# Designing a nanobody against a Flavobacteriales thymidine kinase

The target is thymidine kinase from Flavobacteriales, an enzyme that phosphorylates thymidine. The site is a mostly helical surface bordered by a strand and a loop, and the binder is a 122-residue nanobody. All structures and outcomes here are computed, not measured in an assay.

Target sequence: MVYILTGDIQTGKSYALNAWLKNKSNVVGLLSLCNTDGTRNFTDIRNKQTFSMHANDKDTEEQKIYVGRFIFSKLAFEMANSIIQFEVHQTDYTYLIVDELGKLELKQSGLYVSTRKLATKFEGETNTHLILVVRSALLDQVIEHYNLKPHKILHKADLKLL

Starting nanobody: QVQLVESGGGSVQAGGSLRLSCAASGSDTNFNIMGWYRQAPGKQRELVAAILNPGITYYADFVKGRFTISRDNAKNTVYLQMNSLKPEDTAVYYCKATKYDYSSGYDNYDYWGQGTQVTVSS

Numbering runs sequentially along each chain, without an antibody scheme. At the start, the binder's I33 in CDR1 and A50 and L52 in CDR2 gather around target F86. CDR2 also covers target M79 and I83 and reaches D44, while CDR3 lies across Q85, H89 and the helix carrying K117.

Every replacement is in the binder. Each design is compared with the template, the best sequence so far.

## 1. G105V

Binder G105, in CDR3, only grazes target Q85, V113, R116 and K117. Suppose G105V is introduced: what happens to predicted binding?

It probably weakens, so the template stays. Valine packs against target K117 and T120, but its branched side chain may restrict a loop shape that glycine allows.

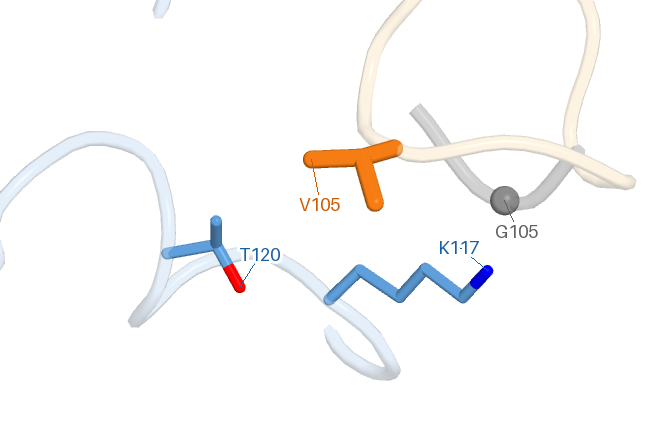
G105V near target K117 and T120, with the old binder laid onto the new pose; in close-ups the old side chain is gray, the new one orange and target residues blue. Only one of the repeated predictions is pictured each time, with dashes for its possible hydrogen bonds; some don't hold up in repeat predictions, and the text doesn't count them.

## 2. N108Y

Binder N108, in CDR3, packs against target H89 and hydrogen-bonds to it. Does N108Y leave predicted binding unchanged?

No, it goes down, and the replacement is dropped. Tyrosine keeps both interactions with H89. Binder G105 gains a backbone hydrogen bond to target R116, while binder Y100 loses its bond to the backbone of target S82. The ring may shift the loop, but these contacts do not clearly explain the decline.

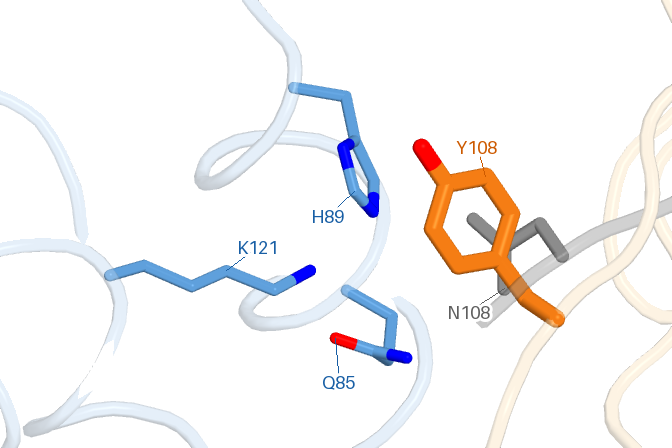
N108Y with target Q85, H89 and K121.

## 3. I56F

Binder I56, in CDR2, rests on the hydrophobic target residues M79 and I83. Is the I56F variant predicted to bind more tightly than the template?

No, far less tightly, and I56 stays. The variant cannot be placed on the target with confidence. Phenylalanine is also hydrophobic, so its larger, rigid shape is the likely problem.

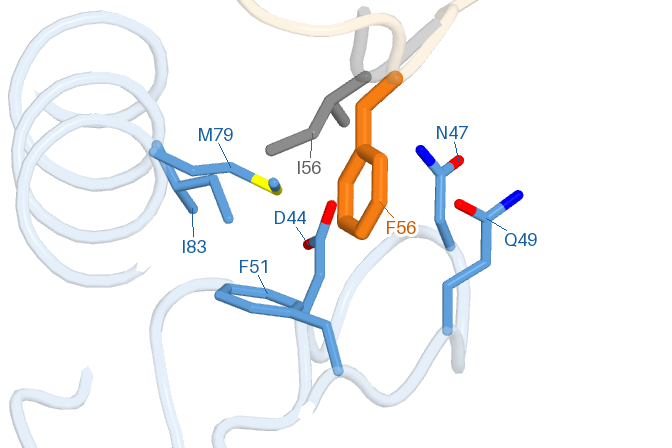
I56F with target residues including D44, F51, M79 and I83.

## 4. T57Q/N108E

Binder T57, in CDR2, brushes target N47, and binder N108 packs and hydrogen-bonds with target H89. Should we expect T57Q/N108E to boost binding?

No, expect a decline, so neither is kept. The backbone of Q57 bonds to N47, and E108 bonds to H89 and packs against target Q85. The pose shifts, however. The binder gains packing on target Y112 and V113 but loses it on L75 and K121, along with the bond to the S82 backbone. The shift may be the cost, though neither replacement can be singled out.

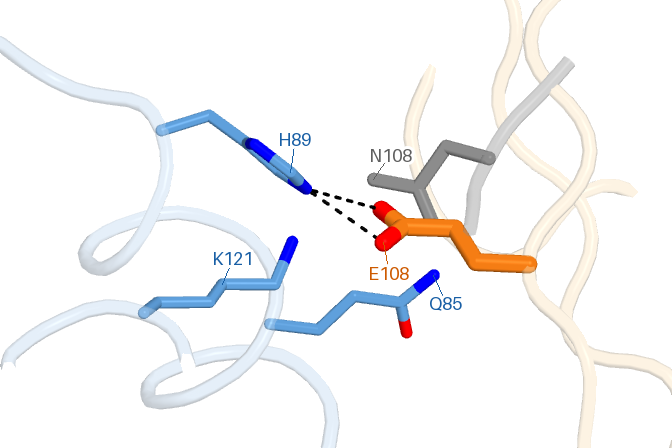
N108E with target Q85, H89 and K121.

## 5. Y100T

Binder Y100, in CDR3, packs against target S82 and Q85 and hydrogen-bonds to the S82 backbone. If it is replaced to give Y100T, what happens to predicted binding?

Probably little change at all, and the template keeps Y100. Threonine hydrogen-bonds to Q85, and binder I33 now packs against that residue too. These contacts may make up for the missing ring.

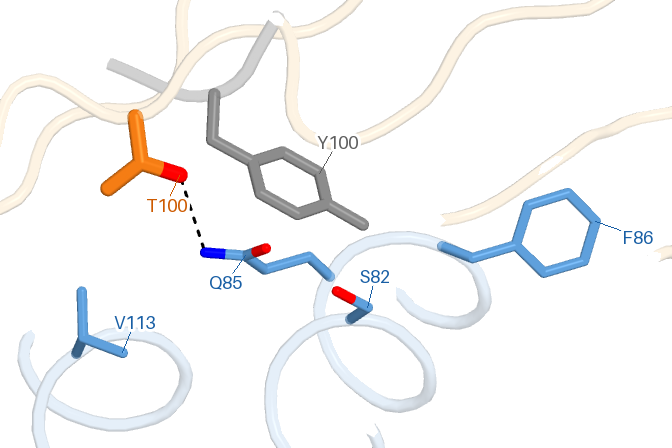
Y100T with target S82, Q85, F86 and V113.

## 6. P54T

Binder P54, in CDR2, lies against target L75 and M79. Does P54T leave modelled binding unchanged?

No, it goes up, and this design becomes the template. Threonine gives up L75, keeps M79, and both packs against and hydrogen-bonds to target S82. A side chain with a methyl and a hydroxyl plausibly suits a spot where methionine neighbors serine.

CDR3 adjusts too. Binder Y102 gains packing and a hydrogen bond with target Q85, binder Y106 bonds to the backbone of target S114, and binder Y100 loses its bond to the S82 backbone.

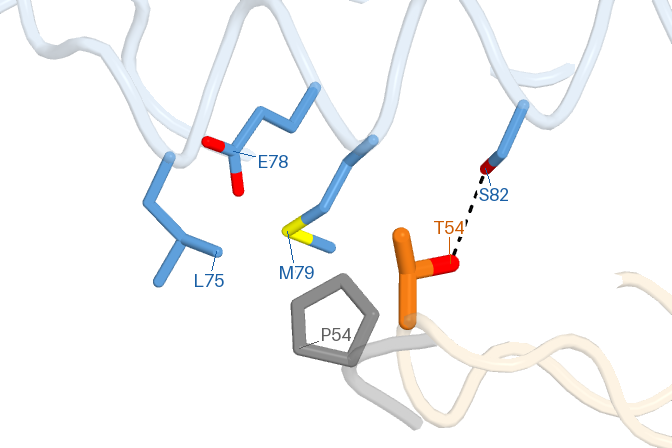
P54T with target L75, E78, M79 and S82.

## 7. Y58F/Y106F

Binder Y58, in CDR2, hydrogen-bonds to target D44 and packs against D44, R46, N47 and F86. Binder Y106, in CDR3, packs among target V88, S114, K117, L118 and K121. Its side chain bonds to the target backbone at S114, T115, K117 and L118, and its own backbone bonds to H89. Is Y58F/Y106F predicted to bind more tightly than the template?

No, far less tightly, and both tyrosines stay. No reliable pose emerges. Each replacement keeps the ring and removes the hydroxyl, so lost hydrogen bonds are the likely cause, but this design cannot separate the two positions.

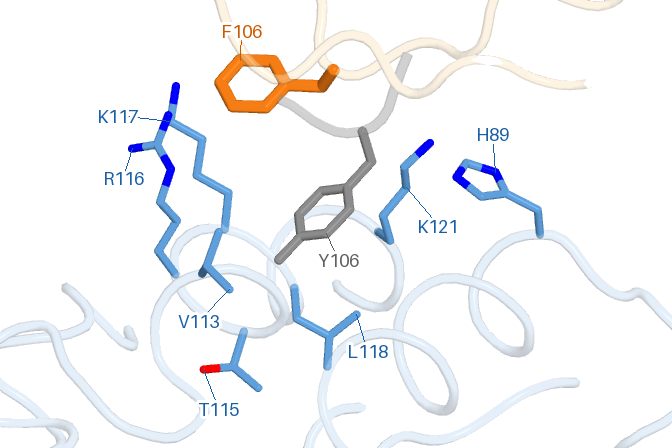
Y106F near target H89, T115, K117, L118 and K121, with the variant laid onto the earlier design's pose.

## 8. Y100W/Y102A

In the template's CDR3, Y100 packs against target Q85 and H89 and bonds to the backbone of Q85 and F86. Binder Y102 packs and hydrogen-bonds with Q85, while its backbone bonds to target R116. Should we expect Y100W/Y102A to boost binding?

Yes, a boost is likely, and both replacements enter the template. W100 packs against target S82 and Q85. A102 keeps the backbone bond to R116, and binder S103 adds another. One large ring beside Q85 may let the loop settle better than two, though the credit belongs to the pair.

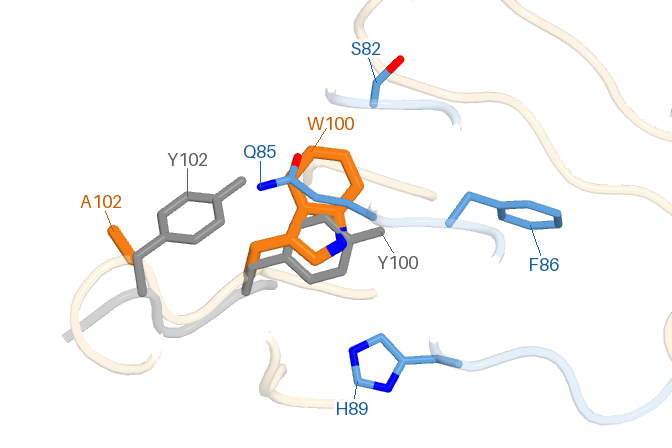
Y100W/Y102A with target S82, Q85, F86 and H89.

## 9. Y58F

Binder Y58 still bonds to target D44 and packs against D44, R46, N47 and F86. Suppose Y58F is introduced alone: what happens to predicted binding?

It weakens sharply, with no dependable pose, and Y58 stays. Only the hydroxyl has gone, which suggests that its bond to the D44 carboxylate anchors the binder. This loss could account for design 7, leaving the effect of Y106F unknown.

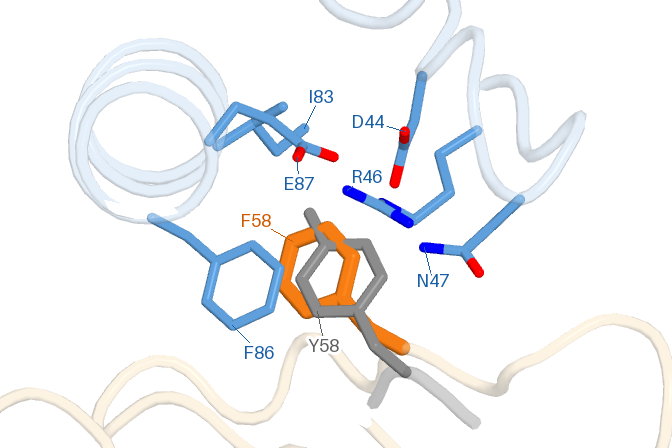
Y58F with target D44, R46, N47, I83, F86 and E87.

## 10. A102W

Binder A102 meets the target through a backbone hydrogen bond to R116. Does A102W leave predicted binding unchanged?

No, it goes down, so alanine stays. Tryptophan keeps that bond and adds packing against target Q85, V113 and S114. More contact does not help here, perhaps because a bulky ring so near W100 strains the loop.

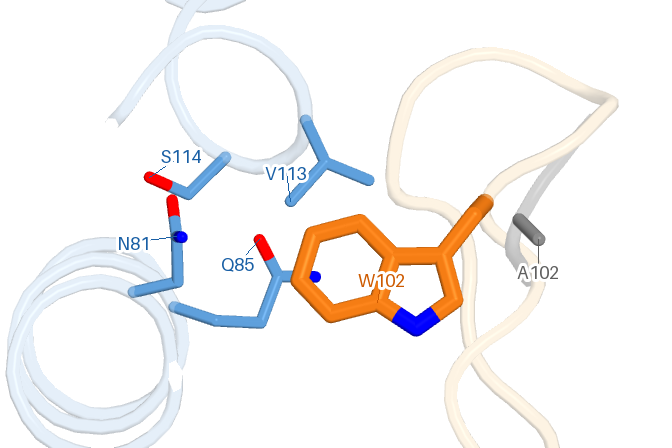
A102W with target N81, Q85, V113 and S114.

## 11. Y58Q

Binder Y58 lays its ring against target R46, N47 and F86 and directs its hydroxyl to D44. Is the Y58Q variant predicted to bind more tightly than the template?

No, far less tightly, and it is discarded. Its position on the target is uncertain. Glutamine can donate hydrogen bonds but lacks tyrosine's reach and flat surface. Together with Y58F, this suggests that the site needs both ring and hydroxyl.

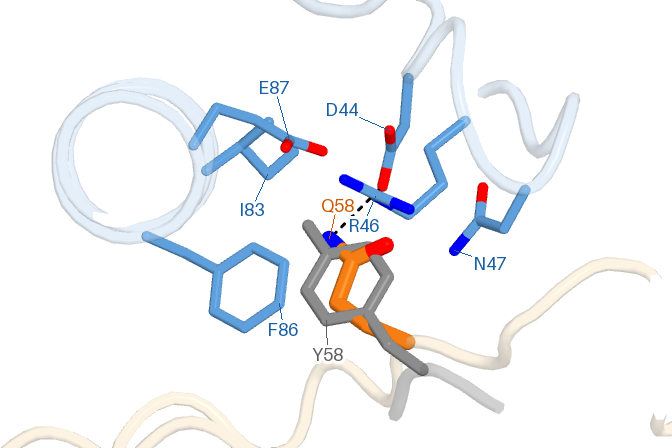
Y58Q with target D44, R46, N47, I83, F86 and E87.

## 12. L52S

Binder L52, in CDR2, packs against target S82 and F86. Should we expect L52S to boost binding?

No, expect a steep decline, so leucine stays. The modelled complex has no trustworthy arrangement. Small, polar serine probably leaves a gap in the hydrophobic cluster around F86.

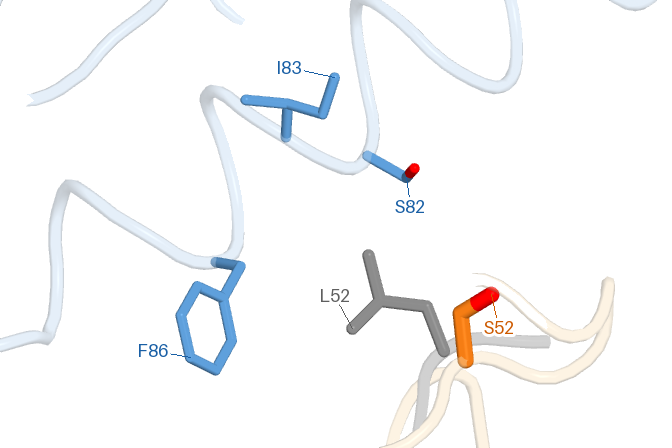
L52S near target S82, I83 and F86, with the variant laid onto the earlier design's pose.

## 13. A102T

Binder A102 contributes its backbone bond to target R116. Suppose A102T is introduced: what happens to predicted binding?

It probably weakens, and the template is unchanged. Threonine loses the bond and only skims R116, perhaps because its branching alters the local backbone. With A102W, this suggests that a small side chain suits the position when W100 is present.

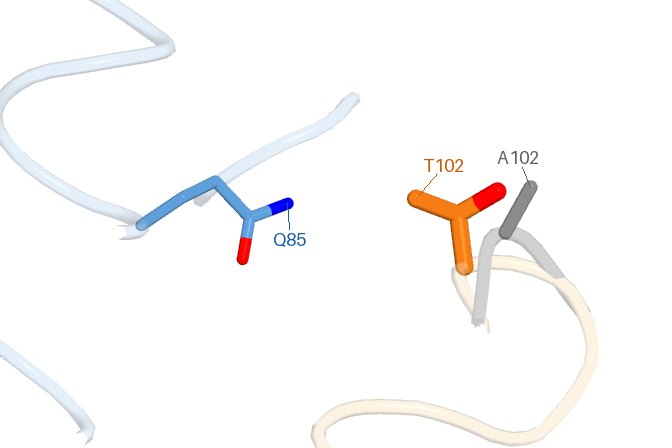
A102T with target Q85.

## 14. D107F

Binder D107, in CDR3, makes only glancing contact with target H89. Does D107F leave modelled binding unchanged?

No, it falls sharply, and D107 stays. Phenylalanine finds no lasting partner on the target. Binder Y106 loses its backbone bond to H89, while binder W100 gains packing there and the binder's T57 backbone bonds to target N47. These changes do not explain so large a drop. Aspartate may help shape the loop or complement this lysine-rich part of the target.

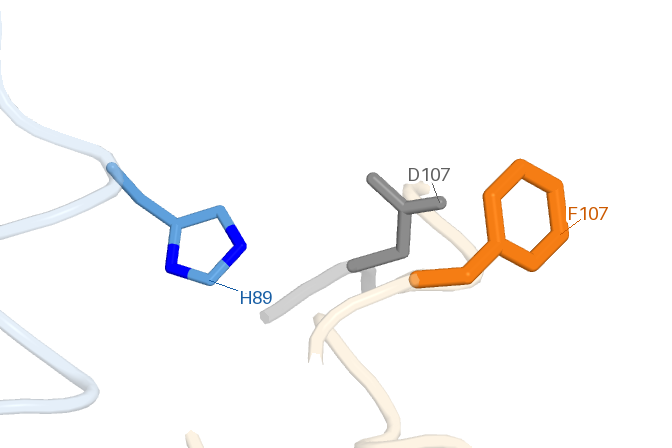
D107F with target H89.

## 15. T57P

Binder T57 sits between I56 and Y58 and lightly touches target N47. Is the T57P variant predicted to bind more tightly than the template?

No, far less tightly, so threonine stays. The P57 backbone bonds to N47, and binder Y106 loses its backbone bond to target H89. The contacts say little about why the loss is so large. Proline's rigid ring and missing amide hydrogen may distort the stretch that positions I56 and Y58.

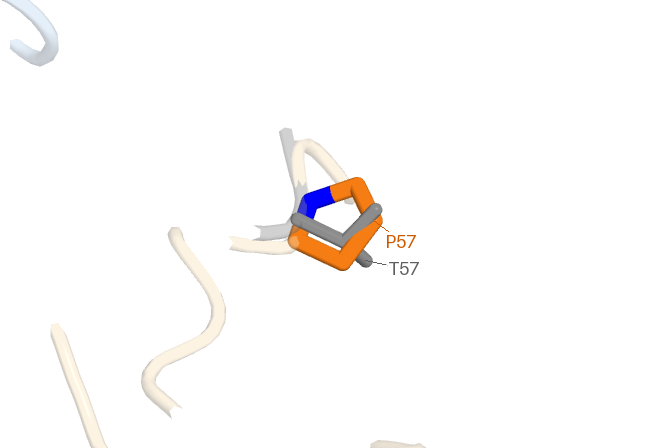
T57P, with no target residue close enough to be drawn.

## 16. N108Y

In the present template, binder N108 packs against target H89 without a hydrogen bond. Should we expect N108Y to boost binding?

Yes, a boost is likely, and this design becomes the template. Tyrosine packs against target V88 and H89 and bonds to the backbone of Q85. The binder's T57 backbone gains a bond to target N47, while its Y106 backbone loses the bond to H89.

The same replacement lowers predicted binding in design 2. The template has since acquired P54T/Y100W/Y102A, which may position the loop so that the ring reaches V88 and the hydroxyl finds the Q85 backbone.

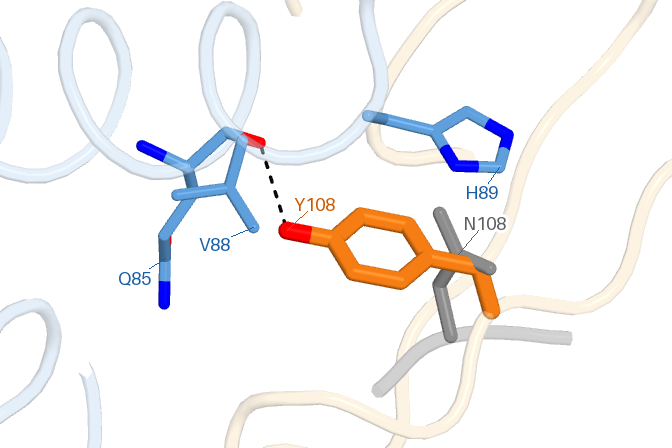
N108Y with target Q85, V88 and H89.

## 17. K96E/Y108D

Binder K96, at the base of CDR3, just reaches target H89. Binder Y108 packs against target V88 and H89 and bonds to the Q85 backbone. Suppose K96E/Y108D is introduced: what happens to predicted binding?

It weakens greatly, and neither replacement is kept. E96 makes no persistent target contact, and D108 bonds to Q85 but loses the ring's packing. Hydrogen bonds from binder T57, S103 and Y106 to target N47, R116 and L118, respectively, also disappear. Lost packing and added negative charge may both contribute, and their effects cannot be separated.

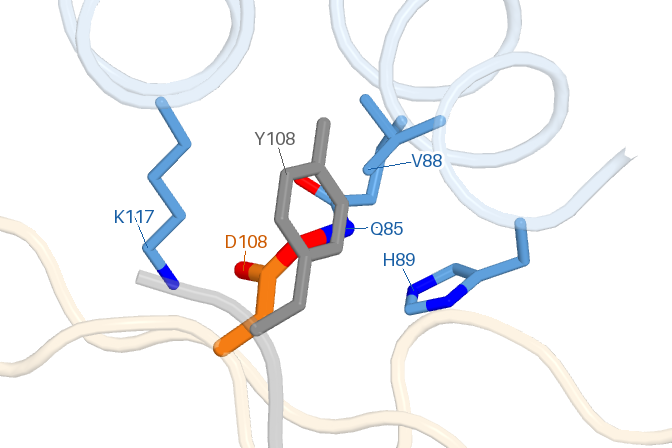
Y108D near target Q85, V88, H89 and K117, with the old binder laid onto the new pose.

## What this target wants from a binder

The best design is number 16, carrying P54T/Y100W/Y102A/N108Y. It is predicted to bind far better than the starting nanobody, with a confidently modelled interface.

Final nanobody: QVQLVESGGGSVQAGGSLRLSCAASGSDTNFNIMGWYRQAPGKQRELVAAILNTGITYYADFVKGRFTISRDNAKNTVYLQMNSLKPEDTAVYYCKATKWDASSGYDYYDYWGQGTQVTVSS

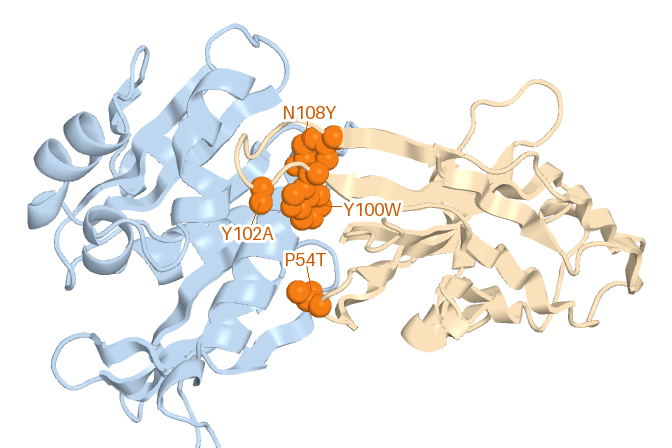
The whole final complex, with the target pale blue, the binder pale orange and side chains that differ from the start as orange spheres.

In CDR2, the predictions favor a close fit. Binder L52 joins A50 and CDR1's I33 around target F86, and aliphatic I56 covers target M79 and I83. Position 54 benefits from a small side chain that can hydrogen-bond to target S82. Position 58 favors tyrosine, apparently for both its ring and its bond to target D44.

In CDR3, they favor W100 against target Q85 paired with a small A102, and in that setting Y108 against target V88 and H89. Binder Y106 packs on target K117, L118 and K121, though it is never tested alone. The binder's S103 backbone bonds to target R116, and its D110 bonds to target H89.

The predictions argue against serine at binder position 52, phenylalanine at 56 or 107, proline at 57, phenylalanine or glutamine at 58, tryptophan or threonine at 102, valine at 105, and the pairs T57Q/N108E and K96E/Y108D. Even residues with little target contact, such as binder T57, G105 and D107, are best left in place, probably because they shape the loops that carry the interface.